Q: The target is ribosomal protein S6 from Coccomyxa.

Target sequence: MPLYELFCMARPALARPDAAQLIRNIAGAVLSRDGVLTDIKSFGDRQLAYTIKRPGQRYEEAFMWQIDFAAPPSVLDNLKHLLKVDNRIIRYVFLKREPFKPLPTTYKVARQADKQLTSQQ

Starting minibinder: DSEIRATLRILERLIRELKKNNDSPRTRQTLRDLQRTYRKLKKGEKVSKETIINVLTEGWVDVFKQQQ

Backbone model:
């Protein structure tokens, strides 16, 4: 099952009920469709490096968070739609991650060297 | 078992963070709800997806709004 990271930026200073509803909608989209949350991260309200402009609005801050999750690709499509139609969301980014990382080349080389030395004895 | 273990890890983190600062009645209730859900899942009891979504949401908001 593919691994994803979703980084979200929403209107700053959301009231707790609005923040909870937004988070519940996103978490629900993952969990109710056979997805698994693997991590959650919040950065709080943060200053942006540059102003993001939307119709009638300028944002110099955003409420920022990230979720890491495993889910079928269909969940990704549903999340994109949910985020696109929610006017509290300023920006979102999905990153697909590899499920396993190979061992670093250094460890592999060191292991092969040890094996070779043992064989030559 | 990876799905339940991932949920348990997130619950453990949220519980740990809320134990550091739980002076409000709302935060203490959130902590109790997280702990109850954690114990049920660890015992292998069934917990509805709606319950898991609700406790993770409340715990997330309480912990992460505190970090501002």
């Amino acid at each position: 099952m593919p691994l994803y990271e979703l980084f979200c930026m929403a209107r700053p200073a959301l009231a707790r009920p609005d923040a909870a509803q937004l988070i519940r909608n996103i978490a629900g989209a993952v969990l109710s469709r056979d997805g698994v949350l693997t991590d959650i991260k919040s950065f709080g309200d943060r200053q942006l490096a540059y102003t993001i402009k939307r119709p009638g609005q300028r944002y110099e801050e955003a409420f920022m968070w990230q979720i890491d999750f495993a889910a079928p690709p269909s969940v990704l499509d549903n999340l994109k739609h949910l985020l696109k139609v929610d006017n509290r969301i300023i920006r979102y980014v999905f990153l697909k991650r590899e499920p396993f990382k190979p061992l670093p080349t250094t460890y592999k080389v060191a292991r092969q060297a040890d094996k070779q030395l043992t064989s030559q004895q | 078992d990876s799905e339940i273990r991932a949920t348990l890890r997130i619950l453990e983190r949220l519980i740990r963070e809320l134990k550091k600062n739980n002076d409000s009645p709302r935060t203490r209730q959130t902590l109790r709800d997280l702990q109850r859900t954690y114990r049920k899942l660890k015992k292998g009891e069934k917990v509805s997806k709606e319950t898991i979504i609700n406790v993770l949401t409340e715990g997330w908001v309480d912990v992460f709004k505190q970090q501002q």

All structures and binding changes here are computed from predicted interfaces rather than measured.

What happens when the binder takes Lys49Leu, Asn54Arg and Gln67Glu?

A: The predicted effect is strongly negative. In the starting design, our template, Lys49 hydrogen-bonds to the target's Leu31 backbone and forms a salt bridge with its Asp34. Asn54 hydrogen-bonds to target Arg24, and Gln67 grazes target Ser42. The mutant cannot be placed reliably, so its contacts are unknown. An arginine facing Arg24 may be repelled, but no single mutation can be blamed.

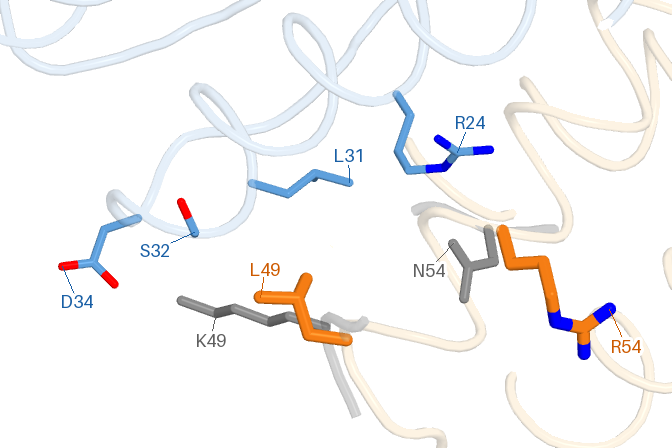
Lys49Leu and Asn54Arg near target Arg24, Leu31 and Asp34, with old side chains gray, new ones orange and target residues blue. Only one of the repeated predictions is pictured each time, with dashes for its possible hydrogen bonds; a bond that most other predictions lack is treated as absent in the text.

Q: What about Thr57Gln, Val61Tyr and Asp62Trp?

A: They are predicted to diminish binding greatly. The template's Thr57 lies against target Ala20, Ile23 and Arg24, and its Val61 against target Arg16 and Ala20, while its Asp62 pairs with Arg16. All three replacements are larger and might crowd this target helix, though there is no dependable pose to confirm it.

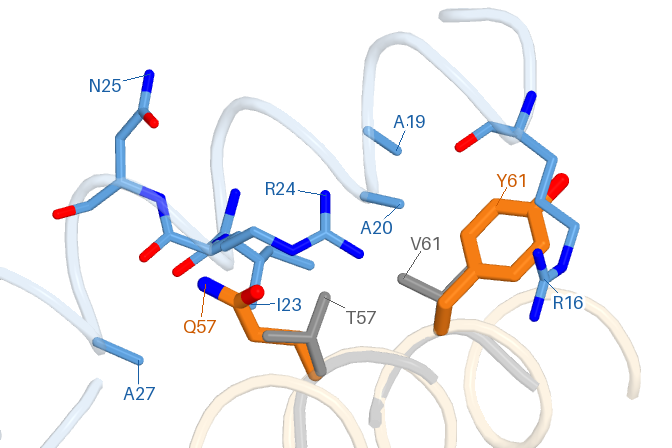
Val61Tyr and Thr57Gln, overlaid on the template's pose, beside target Arg16, Ala20, Ile23 and Arg24.

Q: How do Arg13Val and Leu14Lys fare in the binder's first helix?

A: This mutant is predicted to bind far more weakly, and its placement is uncertain. Binder Arg13 makes a salt bridge with target Asp39 and a hydrogen bond to the backbone of Ile40, the residue on which binder Leu14 rests. Valine can make neither bond, and lysine brings charge to a hydrophobic contact, but their effects cannot be separated here.

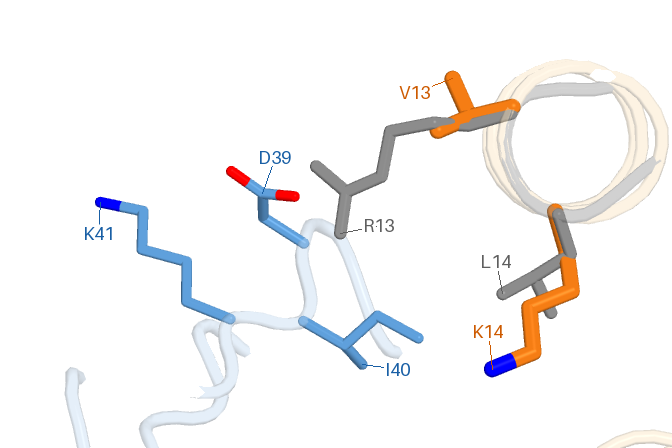
Arg13Val and Leu14Lys, superimposed on the template's pose, with target Asp39, Ile40 and Lys41.

Q: And Thr57Asp alone?

A: It is predicted to be harmful, so threonine stays. No trustworthy pose emerges, but the threonine sits against target Ala20, Ile23 and Arg24, a partly nonpolar patch. Stripping water from a carboxylate there probably costs more than the nearby arginine can repay.

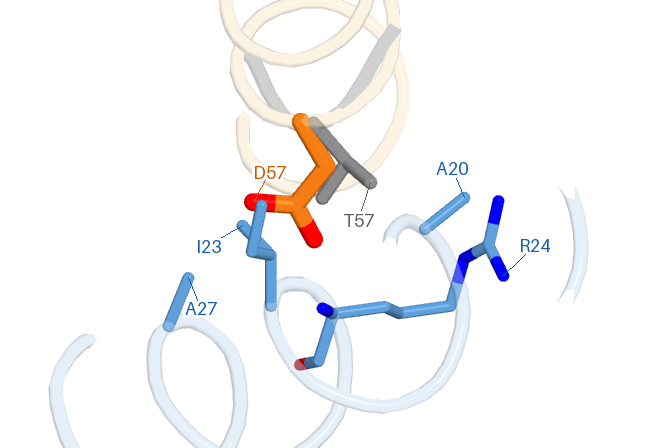
Thr57Asp, laid over the template's pose, among target Ala20, Ile23, Arg24 and Ala27.

Q: What do Arg13Lys and Lys65Tyr do?

A: They are predicted to boost binding, and this mutant becomes the template. Lys13 keeps the salt bridge to target Asp39 and the bond to the Ile40 backbone. Where Lys65 only brushes target Leu14, Tyr65 hydrogen-bonds to the target backbone at Leu14, Ala15 and Arg16 and lies against Arg16 and Ala19. That suggests the tyrosine contributes, although the gain belongs to the pair.

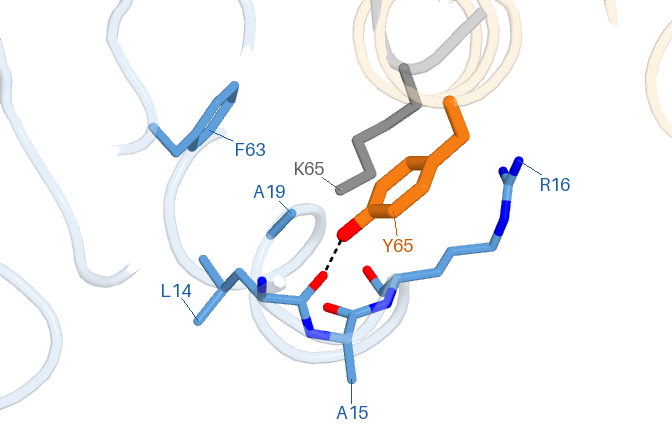
Lys65Tyr with target Leu14, Ala15, Arg16, Ala19 and Phe63.

Q: What comes of Lys49Arg, Ile53Gln and Phe64Pro?

A: The predicted effect is heavily negative, with no reliable bound arrangement. The template's Ile53 nestles against target Arg24, Gly28 and Leu31, and its Phe64 against target Gly44 and Phe63. Glutamine makes a hydrophobic contact polar, while proline removes an aromatic ring and may distort the binder's third helix. Either could account for the loss.

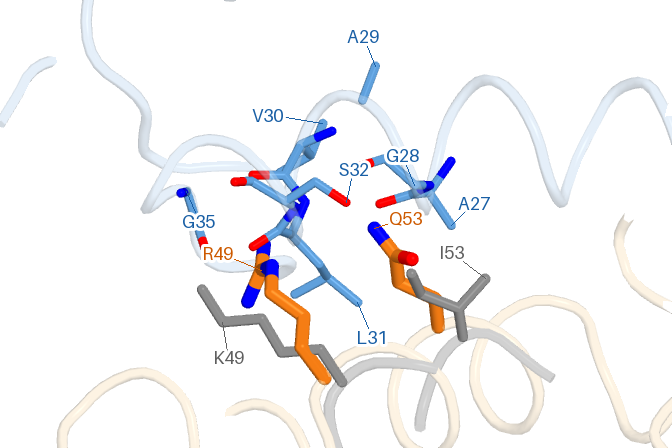
Ile53Gln and Lys49Arg, overlaid on the template's pose, near target Gly28, Leu31 and Ser32.

Q: How about Asn54Lys with Glu58Pro?

A: Together they are predicted to be very harmful. Asn54 hydrogen-bonds to target Arg24, whereas Glu58 has no consistent partner in this template. The mutant's contacts are unresolved, but lysine could repel Arg24, and proline, lacking a backbone amide hydrogen, could break the helix.

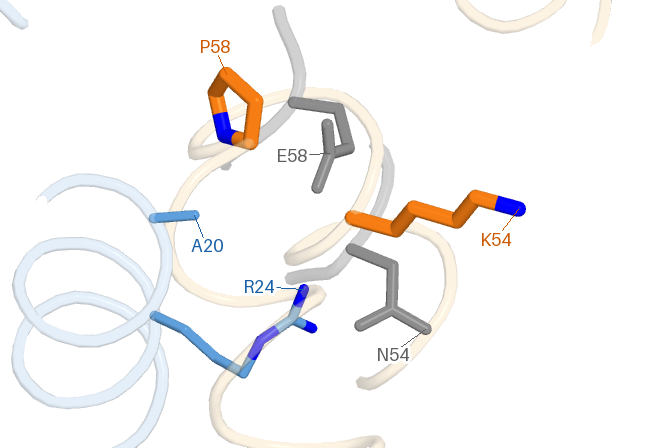
Glu58Pro and Asn54Lys, set onto the template's pose, with target Ala20 and Arg24.

Q: What does Trp60Met do?

A: It is predicted to boost binding greatly and is carried forward. Tryptophan contacts target Ile23, Ile40 and Trp65; methionine keeps the first two and trades Trp65 for Leu37 and Ile67. Binder Ala6, Leu56 and Val61 also gain contacts with target Val36, Leu37 and Ile23, respectively, while binder Ile10, Thr57 and Phe64 lose theirs with Thr38, Ala20 and Gly44. The slimmer, flexible side chain probably fits this hydrophobic patch better and lets the helices resettle.

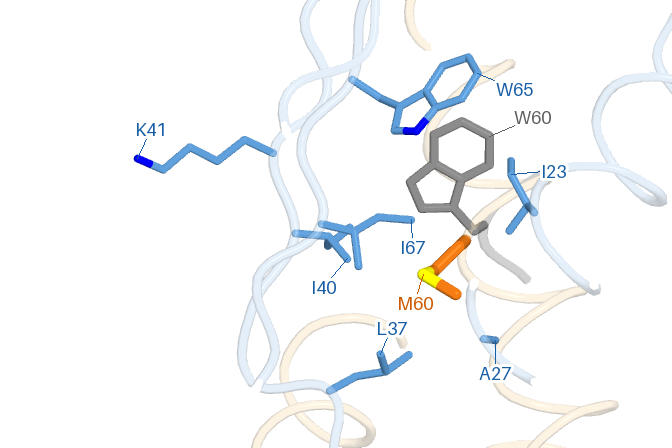
Trp60Met among target Ile23, Leu37, Ile40, Trp65 and Ile67.

Q: And Glu3Arg, Ile10Phe and Phe64Leu together?

A: This mutant is predicted to bind more tightly and becomes the template. Arg3 retains the contact with target Val36 and adds Met1 and Asp34. Phe10 spans the target strand from Leu37 to Ile40, where isoleucine reaches only Asp39 and Ile40. Leu64 keeps target Ile23, Ile40, Ser42 and Trp65, exchanges Ile67 for Phe63, and hydrogen-bonds through its backbone to Ser42. Binder Lys13 also settles against Asp39, while binder Leu14 leaves Ile40. Broader coverage of the strand may help, but no mutation is tested alone.

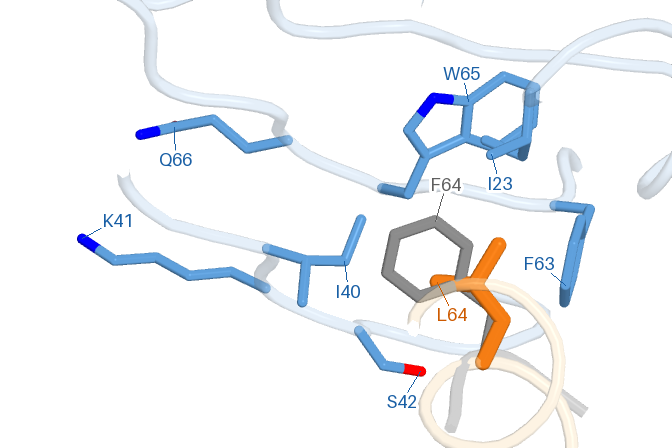
Phe64Leu with target Ile23, Ile40, Ser42, Phe63 and Trp65.

Q: What follows from Lys49Arg and Gln67Glu?

A: The predicted effect is neutral, so the template stands. Arg49 keeps the contacts with target Leu31 and touches Ser32, but lacks lysine's salt bridge to Asp34. Glu67 gives up a marginal contact with target Ser42. Since Lys49Arg is tolerated here, Ile53Gln or Phe64Pro looks the likelier cause of that earlier loss.

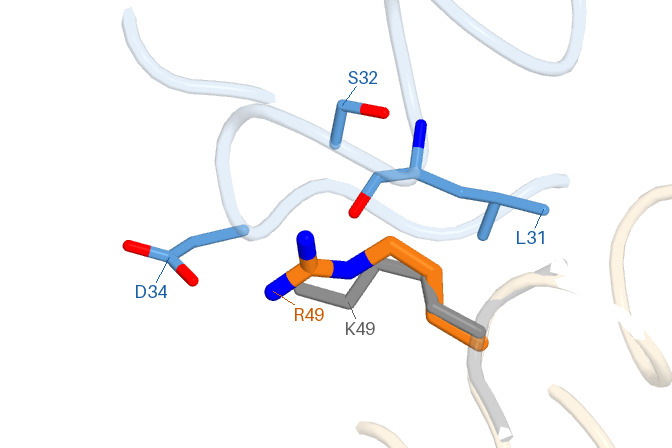
Lys49Arg beside target Leu31, Ser32 and Asp34.

Q: What about Lys13Leu, Lys49Gln and Asn54Gln?

A: They are predicted to be harmless, but offer no gain and are not kept. Leu13 still touches target Asp39 without the salt bridge, Gln49 only skims target Leu31 and Ser32, and Gln54 preserves the hydrogen bond to target Arg24. Binder Met60 loses target Ile67. Binder Arg3 leaves target Met1 and bonds to the backbone of Leu31, Asp34 and Gly35, which may offset the salt bridges lost with both lysines.

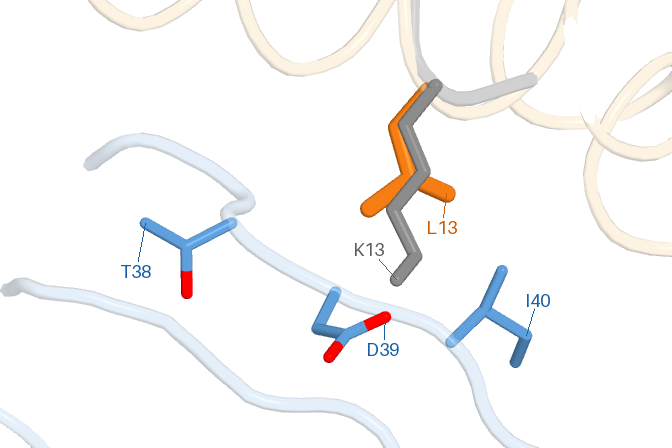
Lys13Leu next to target Thr38, Asp39 and Ile40.

Q: How do Asn54Asp and Asp62Ala compare with the template?

A: Predicted binding is about the same, and neither is adopted. Asp54 turns the hydrogen bond with target Arg24 into a salt bridge, while Ala62 gives up the one with target Arg16. Binder Leu64 also loses its backbone bond to target Ser42. The changes may cancel, or each may matter little.

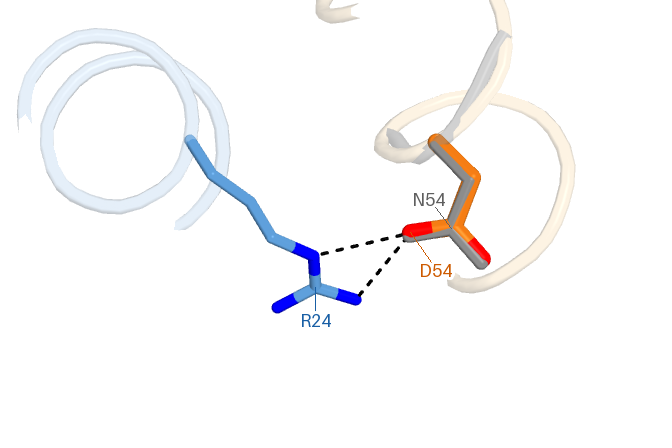
Asn54Asp facing target Arg24.

Q: And Asp62Ser with Val63Ile?

A: The predicted effect is negligible, leaving the template unchanged. Ser62 holds target Arg16 by a hydrogen bond in place of a salt bridge, and Ile63 rests on target Ile40 as valine does. Binder Arg3 gains a bond to the target's Asp34 backbone, and Tyr65 a contact with its Ala15. Both mutated positions keep their partners, which may explain the tie.

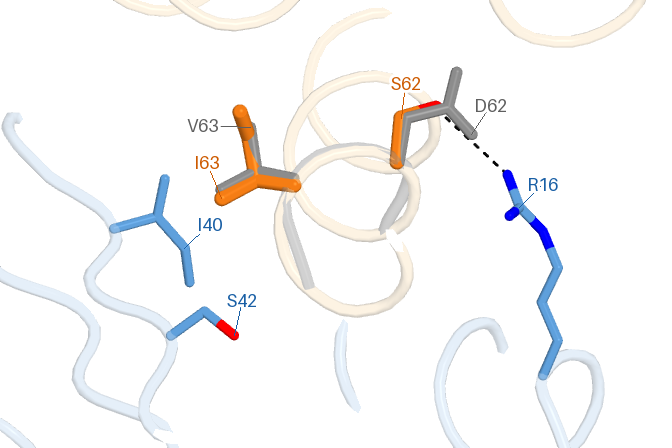
Val63Ile and Asp62Ser with target Arg16, Ile40 and Ser42.

Q: What is the result of Ala6Val?

A: It is predicted to be neither helpful nor harmful, so alanine stays. Both side chains touch target Val36, and the extra methyl groups find no new partner.

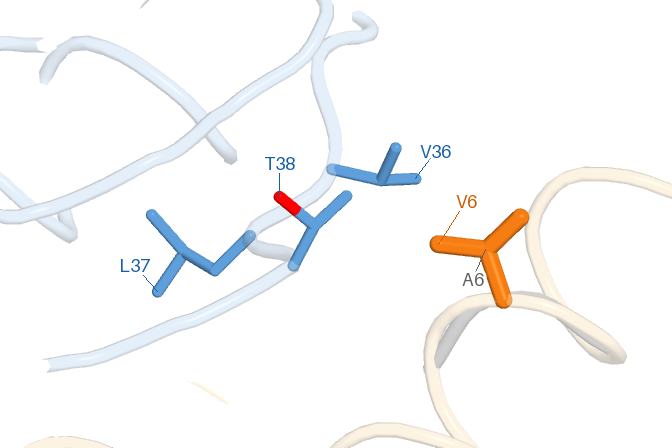
Ala6Val alongside target Val36, Leu37 and Thr38.

Q: What happens with Lys49Leu, Asp62Ala and Tyr65Phe?

A: The mutant is predicted to bind about as tightly as the template, which is retained. Leu49 leans on target Leu31 and Ser32 without lysine's polar bonds, and Ala62 scarcely reaches target Arg16. Phe65 loses the bonds to the target's Leu14 and Ala15 backbone but still covers Arg16, Ala19 and Phe63. The ring may therefore matter more than the hydroxyl, though binder Arg3 could compensate by trading target Met1 for bonds to the Leu31 and Gly35 backbone.

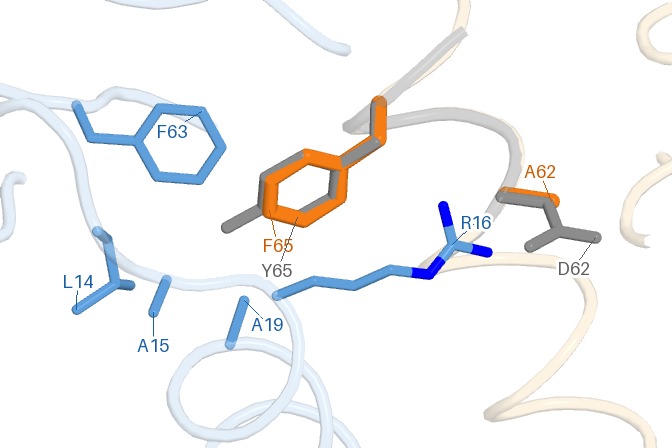
Tyr65Phe and Asp62Ala near target Leu14, Ala15, Arg16, Ala19 and Phe63.

Q: How does Arg3Leu fare?

A: It is predicted to be harmless, without a benefit that would carry it forward. Leucine keeps target Val36 but loses Met1 and Asp34, suggesting that arginine's longer reach adds little.

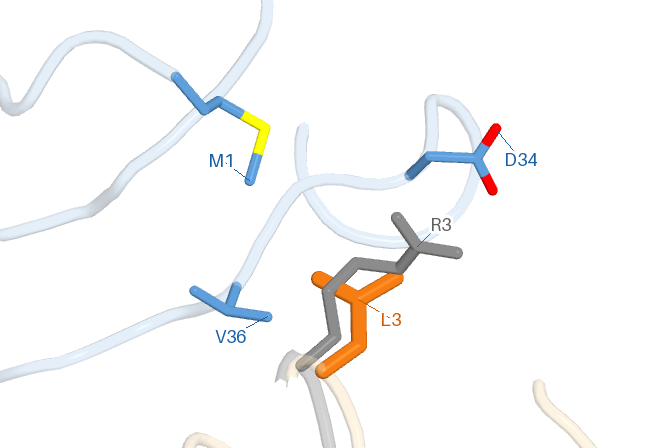
Arg3Leu with target Met1, Asp34 and Val36.

Q: And Val61Gln?

A: It is predicted to diminish binding, so valine remains. Glutamine keeps target Arg16 and Ala20 and adds a hydrogen bond to Arg16, but loses Ile23. The salt bridge from binder Glu50 to target Arg24 also disappears. A compact nonpolar side chain seems to suit this helix face better than a longer polar one.

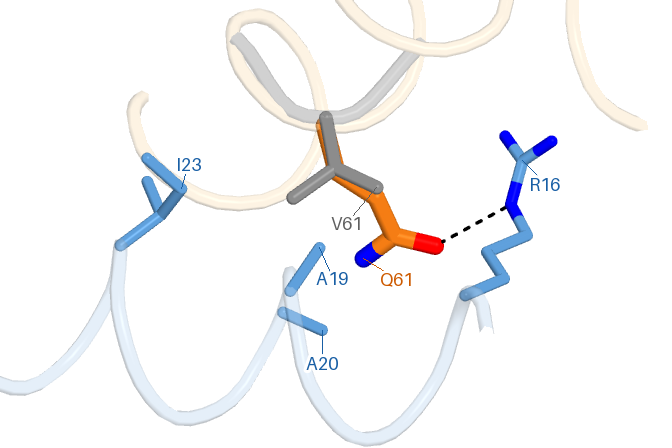
Val61Gln beside target Arg16, Ala19, Ala20 and Ile23.

Q: What do Ile52Ala and Asp62Glu do?

A: Their predicted effect is neutral, and the template holds. Binder position 52 hardly meets target Leu31 with either side chain, and Glu62 preserves the salt bridge to target Arg16. Binder Lys49 shifts its hydrogen bond from the target's Leu31 backbone to that of Ser32, and binder Glu50 loses target Arg24, with no apparent net cost.

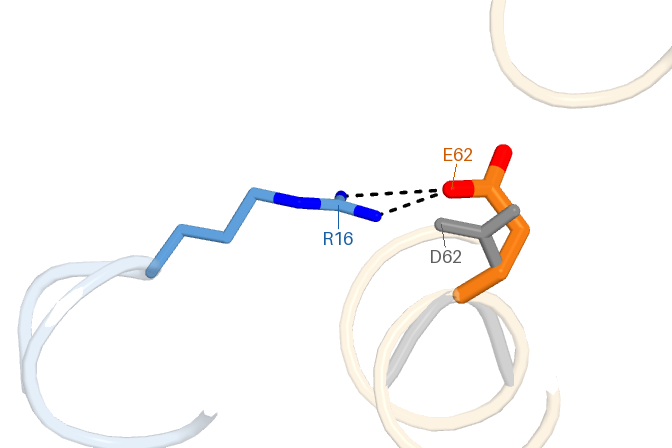
Asp62Glu facing target Arg16.

Q: Which design is best overall?

A: The current template, carrying Glu3Arg, Ile10Phe, Arg13Lys, Trp60Met, Phe64Leu and Lys65Tyr. It is predicted to bind far more tightly than the starting design, and its interface is modelled with confidence.

Final sequence: DSRIRATLRFLEKLIRELKKNNDSPRTRQTLRDLQRTYRKLKKGEKVSKETIINVLTEGMVDVLYQQQ

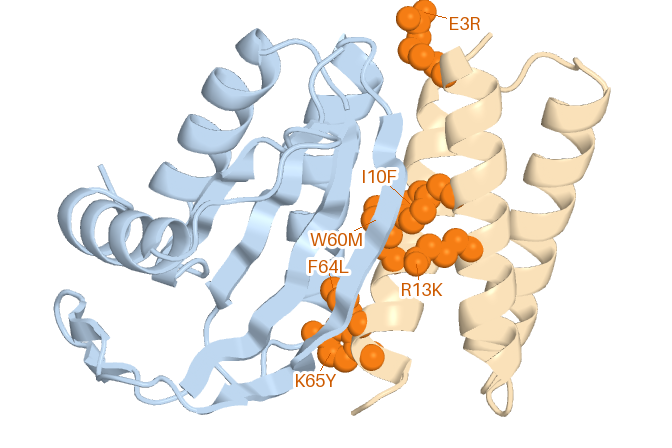
The whole final complex, with the target pale blue, the binder pale orange and side chains that differ from the start as orange spheres.

Q: What does this target want from a binder?

A: The predictions favor a well-fitted hydrophobic center on the binder's third helix. The clearest evidence is for methionine over tryptophan at position 60, against target Ile23, Leu37, Ile40 and Ile67. Beside it, compact, uncharged Thr57 and Val61 suit the target helix around Ile23. The favored binder also has Phe10 along the target strand, Leu64 near target Trp65, and an aromatic ring at position 65 against target Arg16 and Ala19, although these gains come from combined mutations.

The polar rim appears more forgiving. Binder positions 13, 49 and 62 can give up their salt bridges in the combinations tried, position 3 accepts leucine, and position 54 accepts asparagine, glutamine or aspartate opposite target Arg24.

The predictions disfavor aspartate at binder position 57 and glutamine at 61. With less certainty, because the mutations come in groups, they also argue against proline in the third helix, positive charge at 54, polar replacements for binder Leu14 and Ile53, and enlarging positions 57, 61 and 62 together.